# Mutating an antibody Fv against endoribonuclease L-PSP

Target, endoribonuclease L-PSP from Alphaproteobacteria: MFEVVKTGLLPSTAPVNGTVKSGTTIYSVQVPRDQTTGKTVEGDIKVQMRQTLSNLKQAIEAGGGTLADVAQVIIYITAKSDFAGMNEVYKEFFHDPYPSRATIVAELMGEGTLVEIVAHANLGKA

Starting Fv: VH: EVQLLESGGGLVQPGGSLRLSCAVSGISLSDSHMNWVRQAPGKGLEWIGIIYLNGVTHYATWAKGRFTISRDNSKNTVYLQMNSLRAEDTAVYYCARFFRTRGYYDAFDLWGQGTLVTVSS VL: DIQMTQSPSSVSASVGDRVTITCQSSPSIVPPFLSWYQQKPGKAPKLLIYEASTLQSGVPSRFSGSGSGTDFTLTISSLQPEDFATYYCGGTSPYGPGYTFGGGTKVEIK

Modelled complex:
Amino acid sequence: MFEVVKTGLLPSTAPVNGTVKSGTTIYSVQVPRDQTTGKTVEGDIKVQMRQTLSNLKQAIEAGGGTLADVAQVIIYITAKSDFAGMNEVYKEFFHDPYPSRATIVAELMGEGTLVEIVAHANLGKA
Amino acid sequence: EVQLLESGGGLVQPGGSLRLSCAVSGISLSDSHMNWVRQAPGKGLEWIGIIYLNGVTHYATWAKGRFTISRDNSKNTVYLQMNSLRAEDTAVYYCARFFRTRGYYDAFDLWGQGTLVTVSS
Amino acid sequence: DIQMTQSPSSVSASVGDRVTITCQSSPSIVPPFLSWYQQKPGKAPKLLIYEASTLQSGVPSRFSGSGSGTDFTLTISSLQPEDFATYYCGGTSPYGPGYTFGGGTKVEIK
């Protein structure tokens, strides 16, 4: 059982919801979608990471949480050479104690997309 | 033309309650995140809280438990319910909208005129 | 909680002067989450700059913003009579949806 979180982010045309909530747990997947144009923001890994994490921040907050409630992230990047830049921006949005994290190199479905983030947040007791 | 208009301010005794309104015109409230900000006489700006388009709220730590933000989309109005008022709550109260571009910054691009609340015995 | 420390608390300046106002955050914040506001007596604040350096529509080019991390600056390159006002920085914490304003900087005529 889960509810769809109305985040104010532009919706996907695919059969998915970007953010859902089940009890005290928020599940969110974010991409570097520019919220004015609906397209992948143009730029390098740092530009795309900032857009993706800003989208995530809005989604988690709309679900009643904060980025401090994110317990686990899975970060997909398209090249190992982007790892350092990805981490640099990651440290701008997350601070100690850091969430559990995996970072994986994979081909992504979005045209021009360099990063995609899966995040799980836990708000504690419902 | 988009406008925010606060009302409901006035004189109230310590320990009392007051409900402020923010009437929104020119846009649909159902598409907006709305905030309350206050300013004590001669002092700086202090954020109170936000209500998201979906009704989820977040508050400043000092406001939590005493202040409640709500919305009525059918009246295009946001409310601030203030309880257990104290002298230090004397301020001009503003409603304000977050400007959202690209989805990653929080800036107040639209403010109401403010309404004065005076807490005095 | 994030703290925003503005300095100076006031500045006395003449028309044509360059004025610099600083805002220091604790902890650090990213540029997308920092803004500058102008407030004249009896009026609501007005957004000047968002994303630390981007001018809001209709704001004169004599206003500029810069900085990142913990240190941010608002500069008025040539002060005009209409610029005598109080200026606030504002920003959010990555730890929550909360918003914090700096204490303000009053720019007064010399």
């Amino acid at each position: 059982m889960f509810e769809v979180v109305k985040t104010g982010l532009l919706p996907s045309t695919a059969p998915v919801n970007g953010t859902v909530k089940s009890g005290t747990t928020i599940y969110s997947v974010q991409v570097p979608r520019d919220q004015t144009t609906g397209k992948t923001v143009e730029g390098d890994i740092k530009v795309q990471m900032r857009q993706t994490l800003s989208n995530l921040k809005q989604a988690i907050e709309a679900g009643g949480g904060t980025l401090a409630d994110v317990a686990q992230v899975i970060i997909y990047i398209t090249a190992k050479s982007d790892f350092a830049g990805m981490n640099e921006v990651y440290k701008e949005f997350f601070h100690d104690p850091y969430p559990s994290r995996a970072t994986i190199v994979a081909e992504l479905m979005g045209e021009g997309t360099l990063v995609e983030i899966v995040a799980h947040a836990n708000l504690g007791k419902a | 033309e988009v406008q925010l208009l606060e009302s409901g301010g006035g004189l109230v005794q310590p320990g009392g309650s007051l409900r402020l309104s923010c009437a929104v015109s020119g846009i649909s409230l159902s598409d907006s995140h709305m905030n309350w900000v206050r300013q004590a006489p001669g002092k700086g700006l202090e954020w109170i809280g936000i209500i998201y388009l979906n009704g989820v709220t977040h508050y400043a730590t000092w406001a939590k438990g005493r202040f409640t933000i709500s919305r009525d989309n059918s009246k295009n109005t946001v409310y601030l319910q203030m309880n257990s008022l104290r002298a230090e709550d004397t301020a001009v109260y503003y409603c304000a909208r977050f400007f959202r571009t690209r989805g990653y910054y929080d800036a107040f691009d639209l403010w109401g005129q403010g309404t004065l609340v005076t807490v005095s015995s | 909680d994030i703290q925003m420390t503005q300095s100076p608390s006031s500045v006395s300046a003449s028309v044509g002067d360059r004025v610099t106002i600083t805002c220091q955050s604790s902890p650090s914040i990213v540029p997308p989450f920092l803004s500058w506001y102008q407030q004249k007596p009896g009026k609501a604040p007005k957004l000047l700059i968002y994303e630390a350096s981007t001018l809001q529509s209709g704001v004169p080019s004599r206003f500029s913003g810069s900085g990142s991390g913990t240190d941010f600056t608002l500069t008025i390159s040539s002060l005009q009579p209409e610029d005598f006002a109080t200026y606030y920085c504002g920003g959010t914490s990555p730890y929550g949806p909360g918003y914090t304003f700096g204490g303000g900087t009053k720019v007064e005529i010399k």

The site combines a helical surface, including Q51, S54, K57, Q58, E61 and F93, with loops around K6–L10, Q35, T66 and H95. Antibody residues carry HC (heavy chain) or LC (light chain), and unprefixed residues belong to the target. Numbering is sequential along each chain.

Every structure and outcome here is computed, with nothing measured at the bench. Each mutant is made from, and compared with, the best design so far: the working design.

## Mutant 1

LC P94Y and LC P97L replace CDR-L3 prolines resting against H95 and E61, respectively. The result is a large predicted loss. No reliable pose emerges, perhaps because the loop needs proline's rigidity or cannot fit larger side chains.

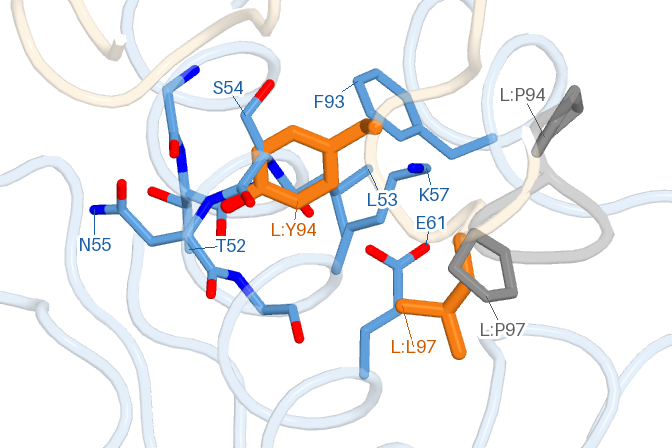
LC P94Y and LC P97L overlaid on the earlier pose near K57, E61 and F93, with old side chains gray, new ones orange and target residues blue. Throughout, dashed lines are the polar contacts of just the one model drawn; some don't hold up in repeat predictions, and the text doesn't count them.

## Mutant 2

HC H58R changes a histidine that hydrogen-bonds to the E61 backbone and touches G64, while HC F98H changes a residue without steady target contact. This mutant ranks far worse. Its placement is uncertain, so contacts cannot tell us which mutation is responsible.

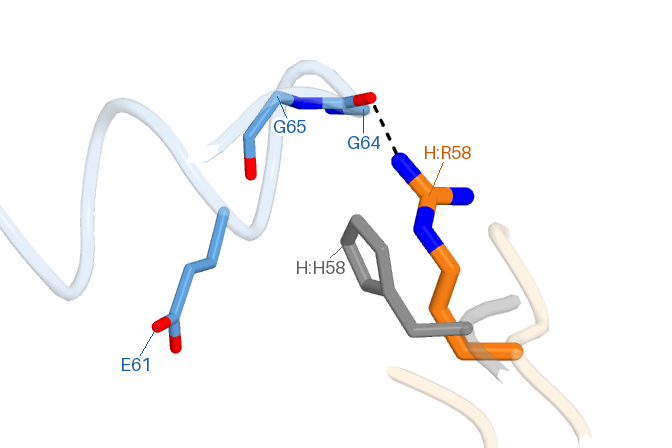
HC H58R beside E61, G64 and G65.

## Mutant 3

HC R102Q alters a residue whose backbone bonds to Q51, and LC V30R replaces a valine lying against E92. The modelled interface deteriorates sharply. Although arginine could in principle pair with E92, no dependable pose supports that idea.

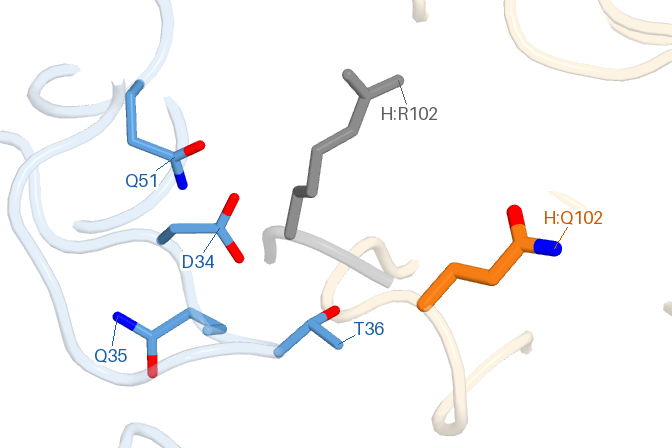
HC R102Q overlaid on the earlier pose near D34, Q35 and Q51.

## Mutant 4

HC R100S, LC F33V, LC Y95F and LC G96P come together. Originally, the arginine bonds to the G8 backbone, the phenylalanine covers K57 and F93, the tyrosine contacts T66 and H95, and the glycine grazes the target. The mutant is predicted to bind far worse. Without a trustworthy pose, the four effects cannot be untangled.

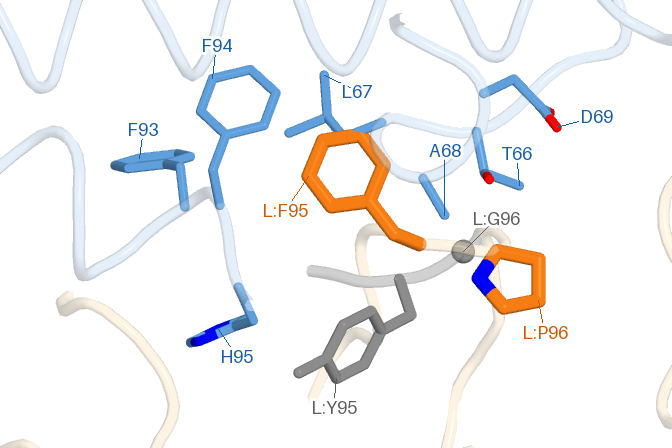
LC Y95F and LC G96P overlaid on the earlier pose near T66, A68 and H95.

## Mutant 5

HC Y104G removes a ring that sits against S54, and LC G98F adds one at a position lacking steady contact. This brings a large predicted gain and becomes the working design.

HC G104 only brushes Q35 and Q58, and LC F98 still has no steady partner. However, HC R100 now packs against Q35, HC R102 bonds to it backbone to backbone, and LC P94 reaches E92. Glycine may let CDR-H3 settle closer, though neither mutation is tested alone.

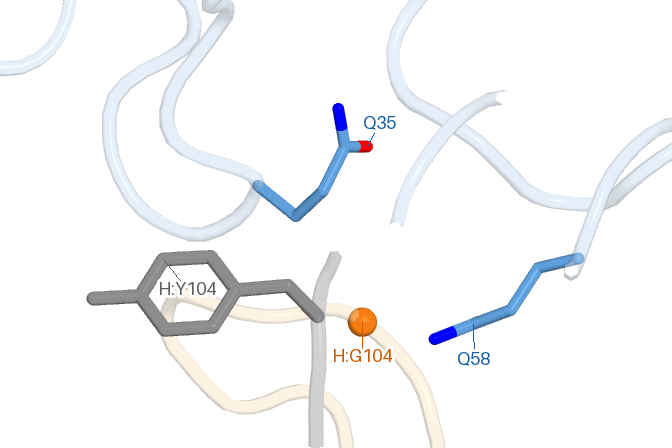
HC Y104G near Q35 and Q58, with the old binder overlaid on the new pose.

## Mutant 6

HC G103L replaces a glycine whose backbone bonds to S54 and Q58, while HC D106N neutralizes a residue without steady contact. The modelled interaction gets stronger, and both mutations carry forward. The leucine keeps the Q58 bond and packs against Q51, possibly outweighing the lost S54 bond and the lost contact between LC P94 and E92.

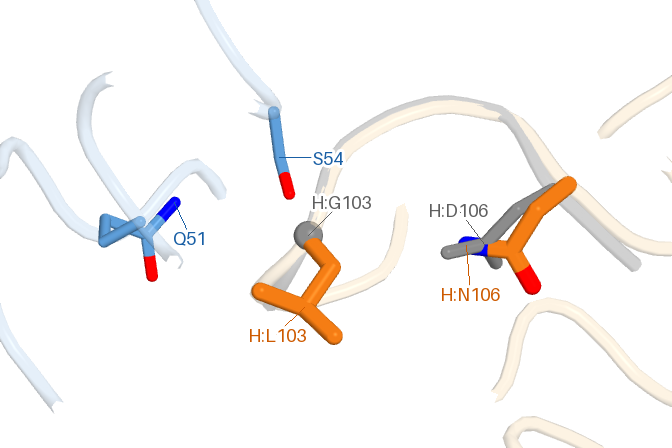
HC G103L and HC D106N with Q51 and S54.

## Mutant 7

HC Y52V removes a tyrosine that bonds to E61 and lies against E61 and A62. HC R100I removes an arginine that bonds to the G8 backbone and touches L10 and Q35. The pair ranks far worse. Valine merely grazes A62 and isoleucine disengages. These short, nonpolar side chains cannot replace the hydrogen bonds, and new LC contacts apparently fail to compensate.

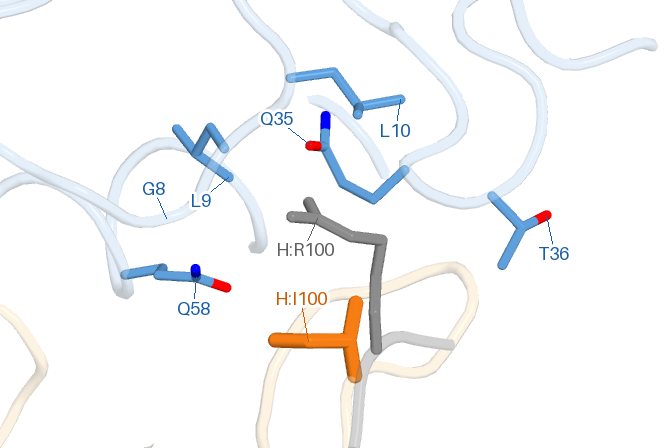
HC R100I with G8, L10 and Q35.

## Mutant 8

HC G104M enlarges the glycine skimming Q35 and Q58, and LC P97D replaces a proline touching E61 and T66. A large predicted loss follows. Methionine packs against L9, Q35 and Q58, but neighbouring HC Y105 loses its bonds to G8 and Q58, suggesting a displaced loop. The aspartate makes no steady contact and may be repelled by E61.

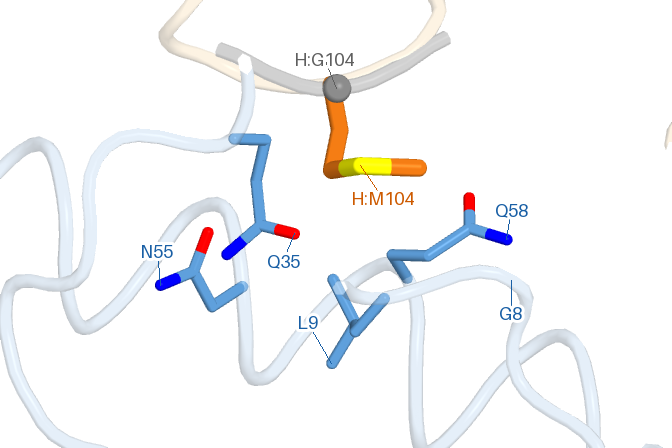
HC G104M among L9, Q35 and Q58.

## Mutant 9

HC R102G removes a side chain resting on D34, and LC T92D changes a threonine just brushing K57. LC L34F and LC Y99W alter positions without steady contact. The modelled interface improves, so all four join the working design.

HC G102 retains the backbone bonds to Q35 and Q51. LC D92 forms a salt bridge with K57, though it also sits near the like-charged E61. Neither new aromatic engages the target steadily, but HC R100 gains a bond to the Q35 backbone and LC Y95 packs against L67 and A68. The salt bridge plausibly helps, although its share is not isolated.

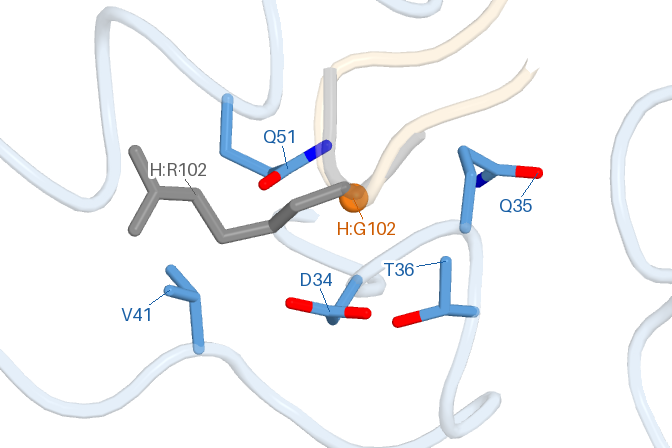
HC R102G with D34, Q35 and Q51.

## Mutant 10

HC N54D changes an asparagine bonded to the K6 and A62 backbones, and LC S93V changes a serine whose backbone bonds to K57. The modelled interaction gets much weaker. Both positions lose steady contact, and HC Y52 loses its E61 bond. One possible cause is that aspartate lacks asparagine's side-chain hydrogen-bond donor.

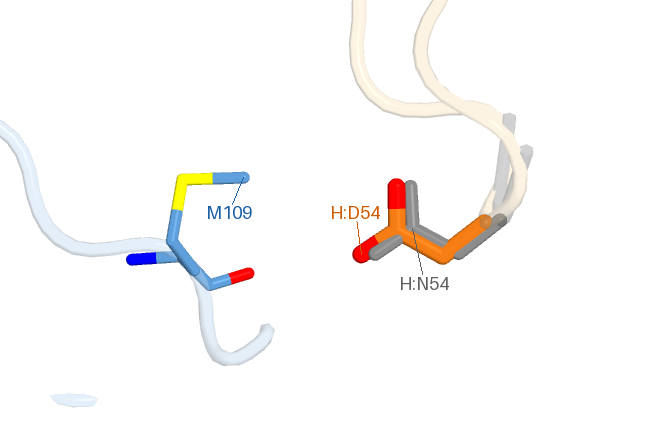
HC N54D with M109, the old binder overlaid on the new pose.

## Mutant 11

HC N54D, at the same K6 and A62 contact, now accompanies HC T101V, which replaces a threonine grazing Q35 and T36. This combination ranks far worse. Aspartate holds K6 but loses A62, while HC R100 lets go of G8 and L10. The shared mutation points toward a preference for the neutral amide, without proving it.

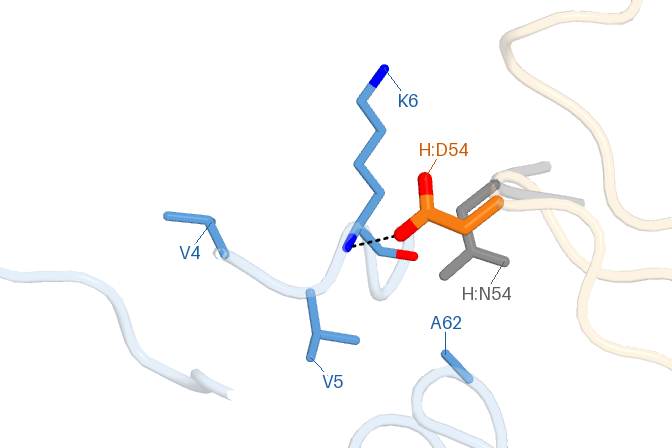
HC N54D with V5, K6 and A62.

## Mutant 12

HC Y105I replaces a tyrosine that packs against G8 and bonds to G8 and Q58. LC F33L replaces a ring spanning S54, K57 and F93. Predicted binding is far worse. Isoleucine has no steady contact and leucine keeps only K57, suggesting that these aliphatic residues lack the rings' reach.

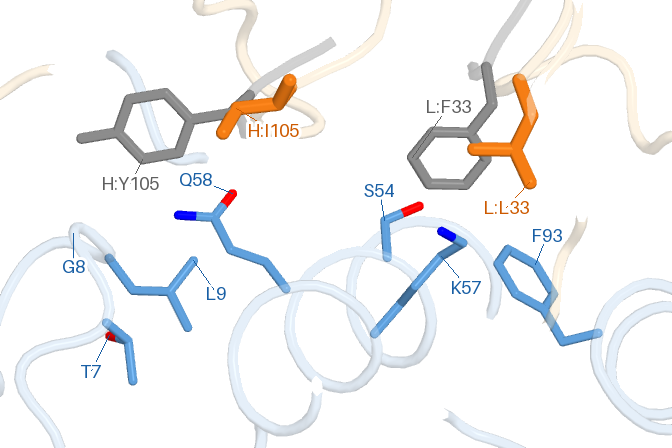
LC F33L and HC Y105I with G8, K57, Q58 and F93.

## Mutant 13

HC R100V removes the arginine that bonds to the G8 and Q35 backbones and touches L10. HC T101Q lengthens its neighbour, which skims Q35 and T36. The modelled interface deteriorates greatly. Both new residues make only glancing contact. As in mutant 7, losing arginine's length and hydrogen-bond donors is a likely cause.

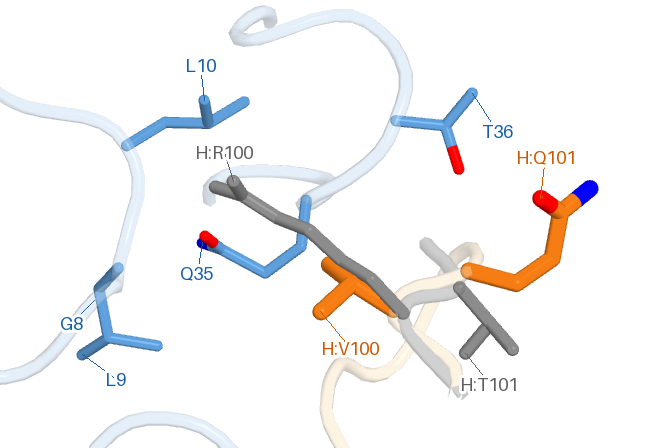
HC R100V and HC T101Q with G8, L10, Q35 and T36.

## Mutant 14

HC L103S replaces the leucine contacting Q51 and Q58, and HC G104Y restores tyrosine where glycine brushes Q35 and Q58. The predicted loss is large. Serine bonds to D34 and tyrosine packs against Q51 and S54, but HC G102 loses its backbone pairing with Q35. The loop seems to shift, consistent with bulk at HC position 104 being unfavourable.

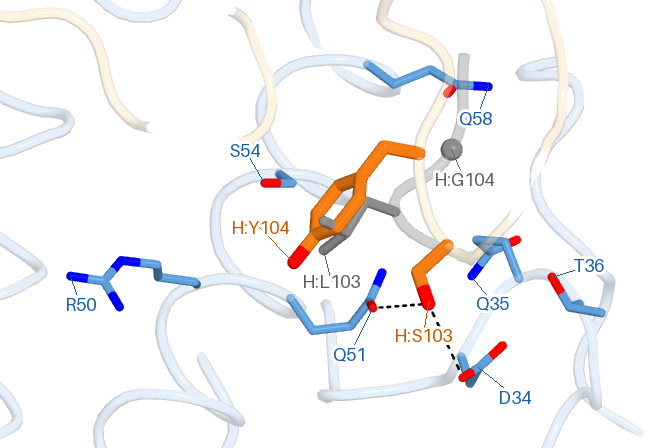
HC L103S and HC G104Y with D34, Q51 and S54.

## Mutant 15

HC H33I replaces a histidine bonded to the T7 backbone, and HC F99V shrinks a residue without steady contact. The mutant ranks worse. Isoleucine only grazes Q58, and bonds from other HC residues to K6, G8 and Q58 disappear. Either original residue may help position the surrounding loops.

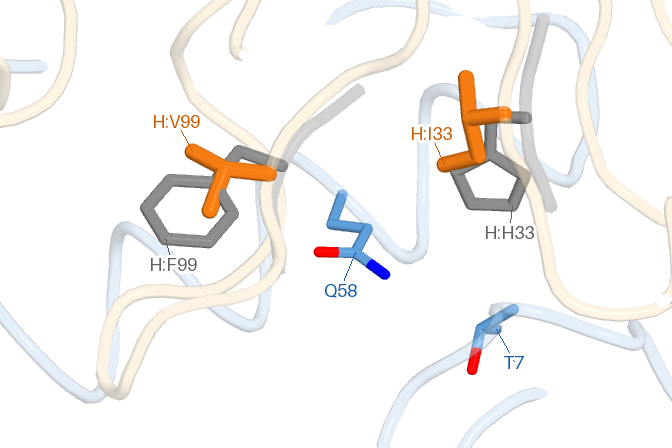
HC H33I and HC F99V with T7 and Q58.

## The final design

Mutant 9 is the best overall and ranks far better than the start, with a confidently predicted interface. It carries HC R102G, HC G103L, HC Y104G and HC D106N, plus LC L34F, LC T92D, LC G98F and LC Y99W.

Final Fv: VH: EVQLLESGGGLVQPGGSLRLSCAVSGISLSDSHMNWVRQAPGKGLEWIGIIYLNGVTHYATWAKGRFTISRDNSKNTVYLQMNSLRAEDTAVYYCARFFRTGLGYNAFDLWGQGTLVTVSS VL: DIQMTQSPSSVSASVGDRVTITCQSSPSIVPPFFSWYQQKPGKAPKLLIYEASTLQSGVPSRFSGSGSGTDFTLTISSLQPEDFATYYCGGDSPYGPFWTFGGGTKVEIK

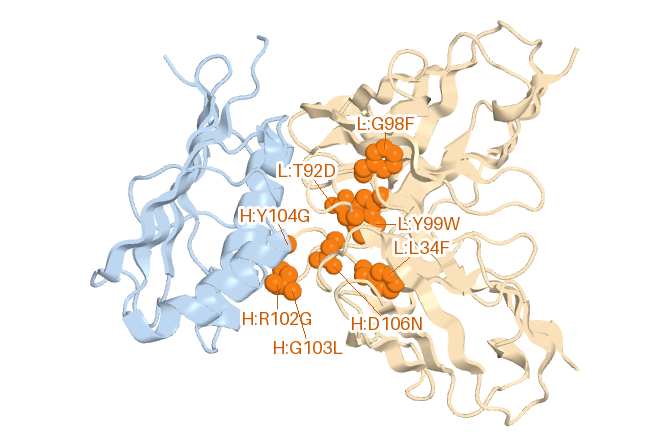
The final complex, with the target pale blue, the binder pale orange and side chains changed from the start as orange spheres.

## What this target wants

The predictions favor side chains that hydrogen-bond to exposed target backbone: HC H33 at T7, HC N54 at K6 and A62, HC H58 at E61, HC R100 at G8 and Q35, and HC Y105 at G8. They also favor a compact CDR-H3 tip, with HC G102 and HC G104 flanking HC L103, which packs against Q51.

Along the helices, the preferred partners are HC Y52 for E61, the aromatic LC F33 over K57 and F93, and the acidic LC D92 beside K57. LC P94 and LC Y95 cover the H95 region, while LC P97 rests on E61.

Since every mutant combines mutations, single-position preferences remain inferences. Still, the predictions argue against bulk at HC 104, acids at HC 54 or LC 97, and trading long polar or aromatic contact residues for short aliphatic ones.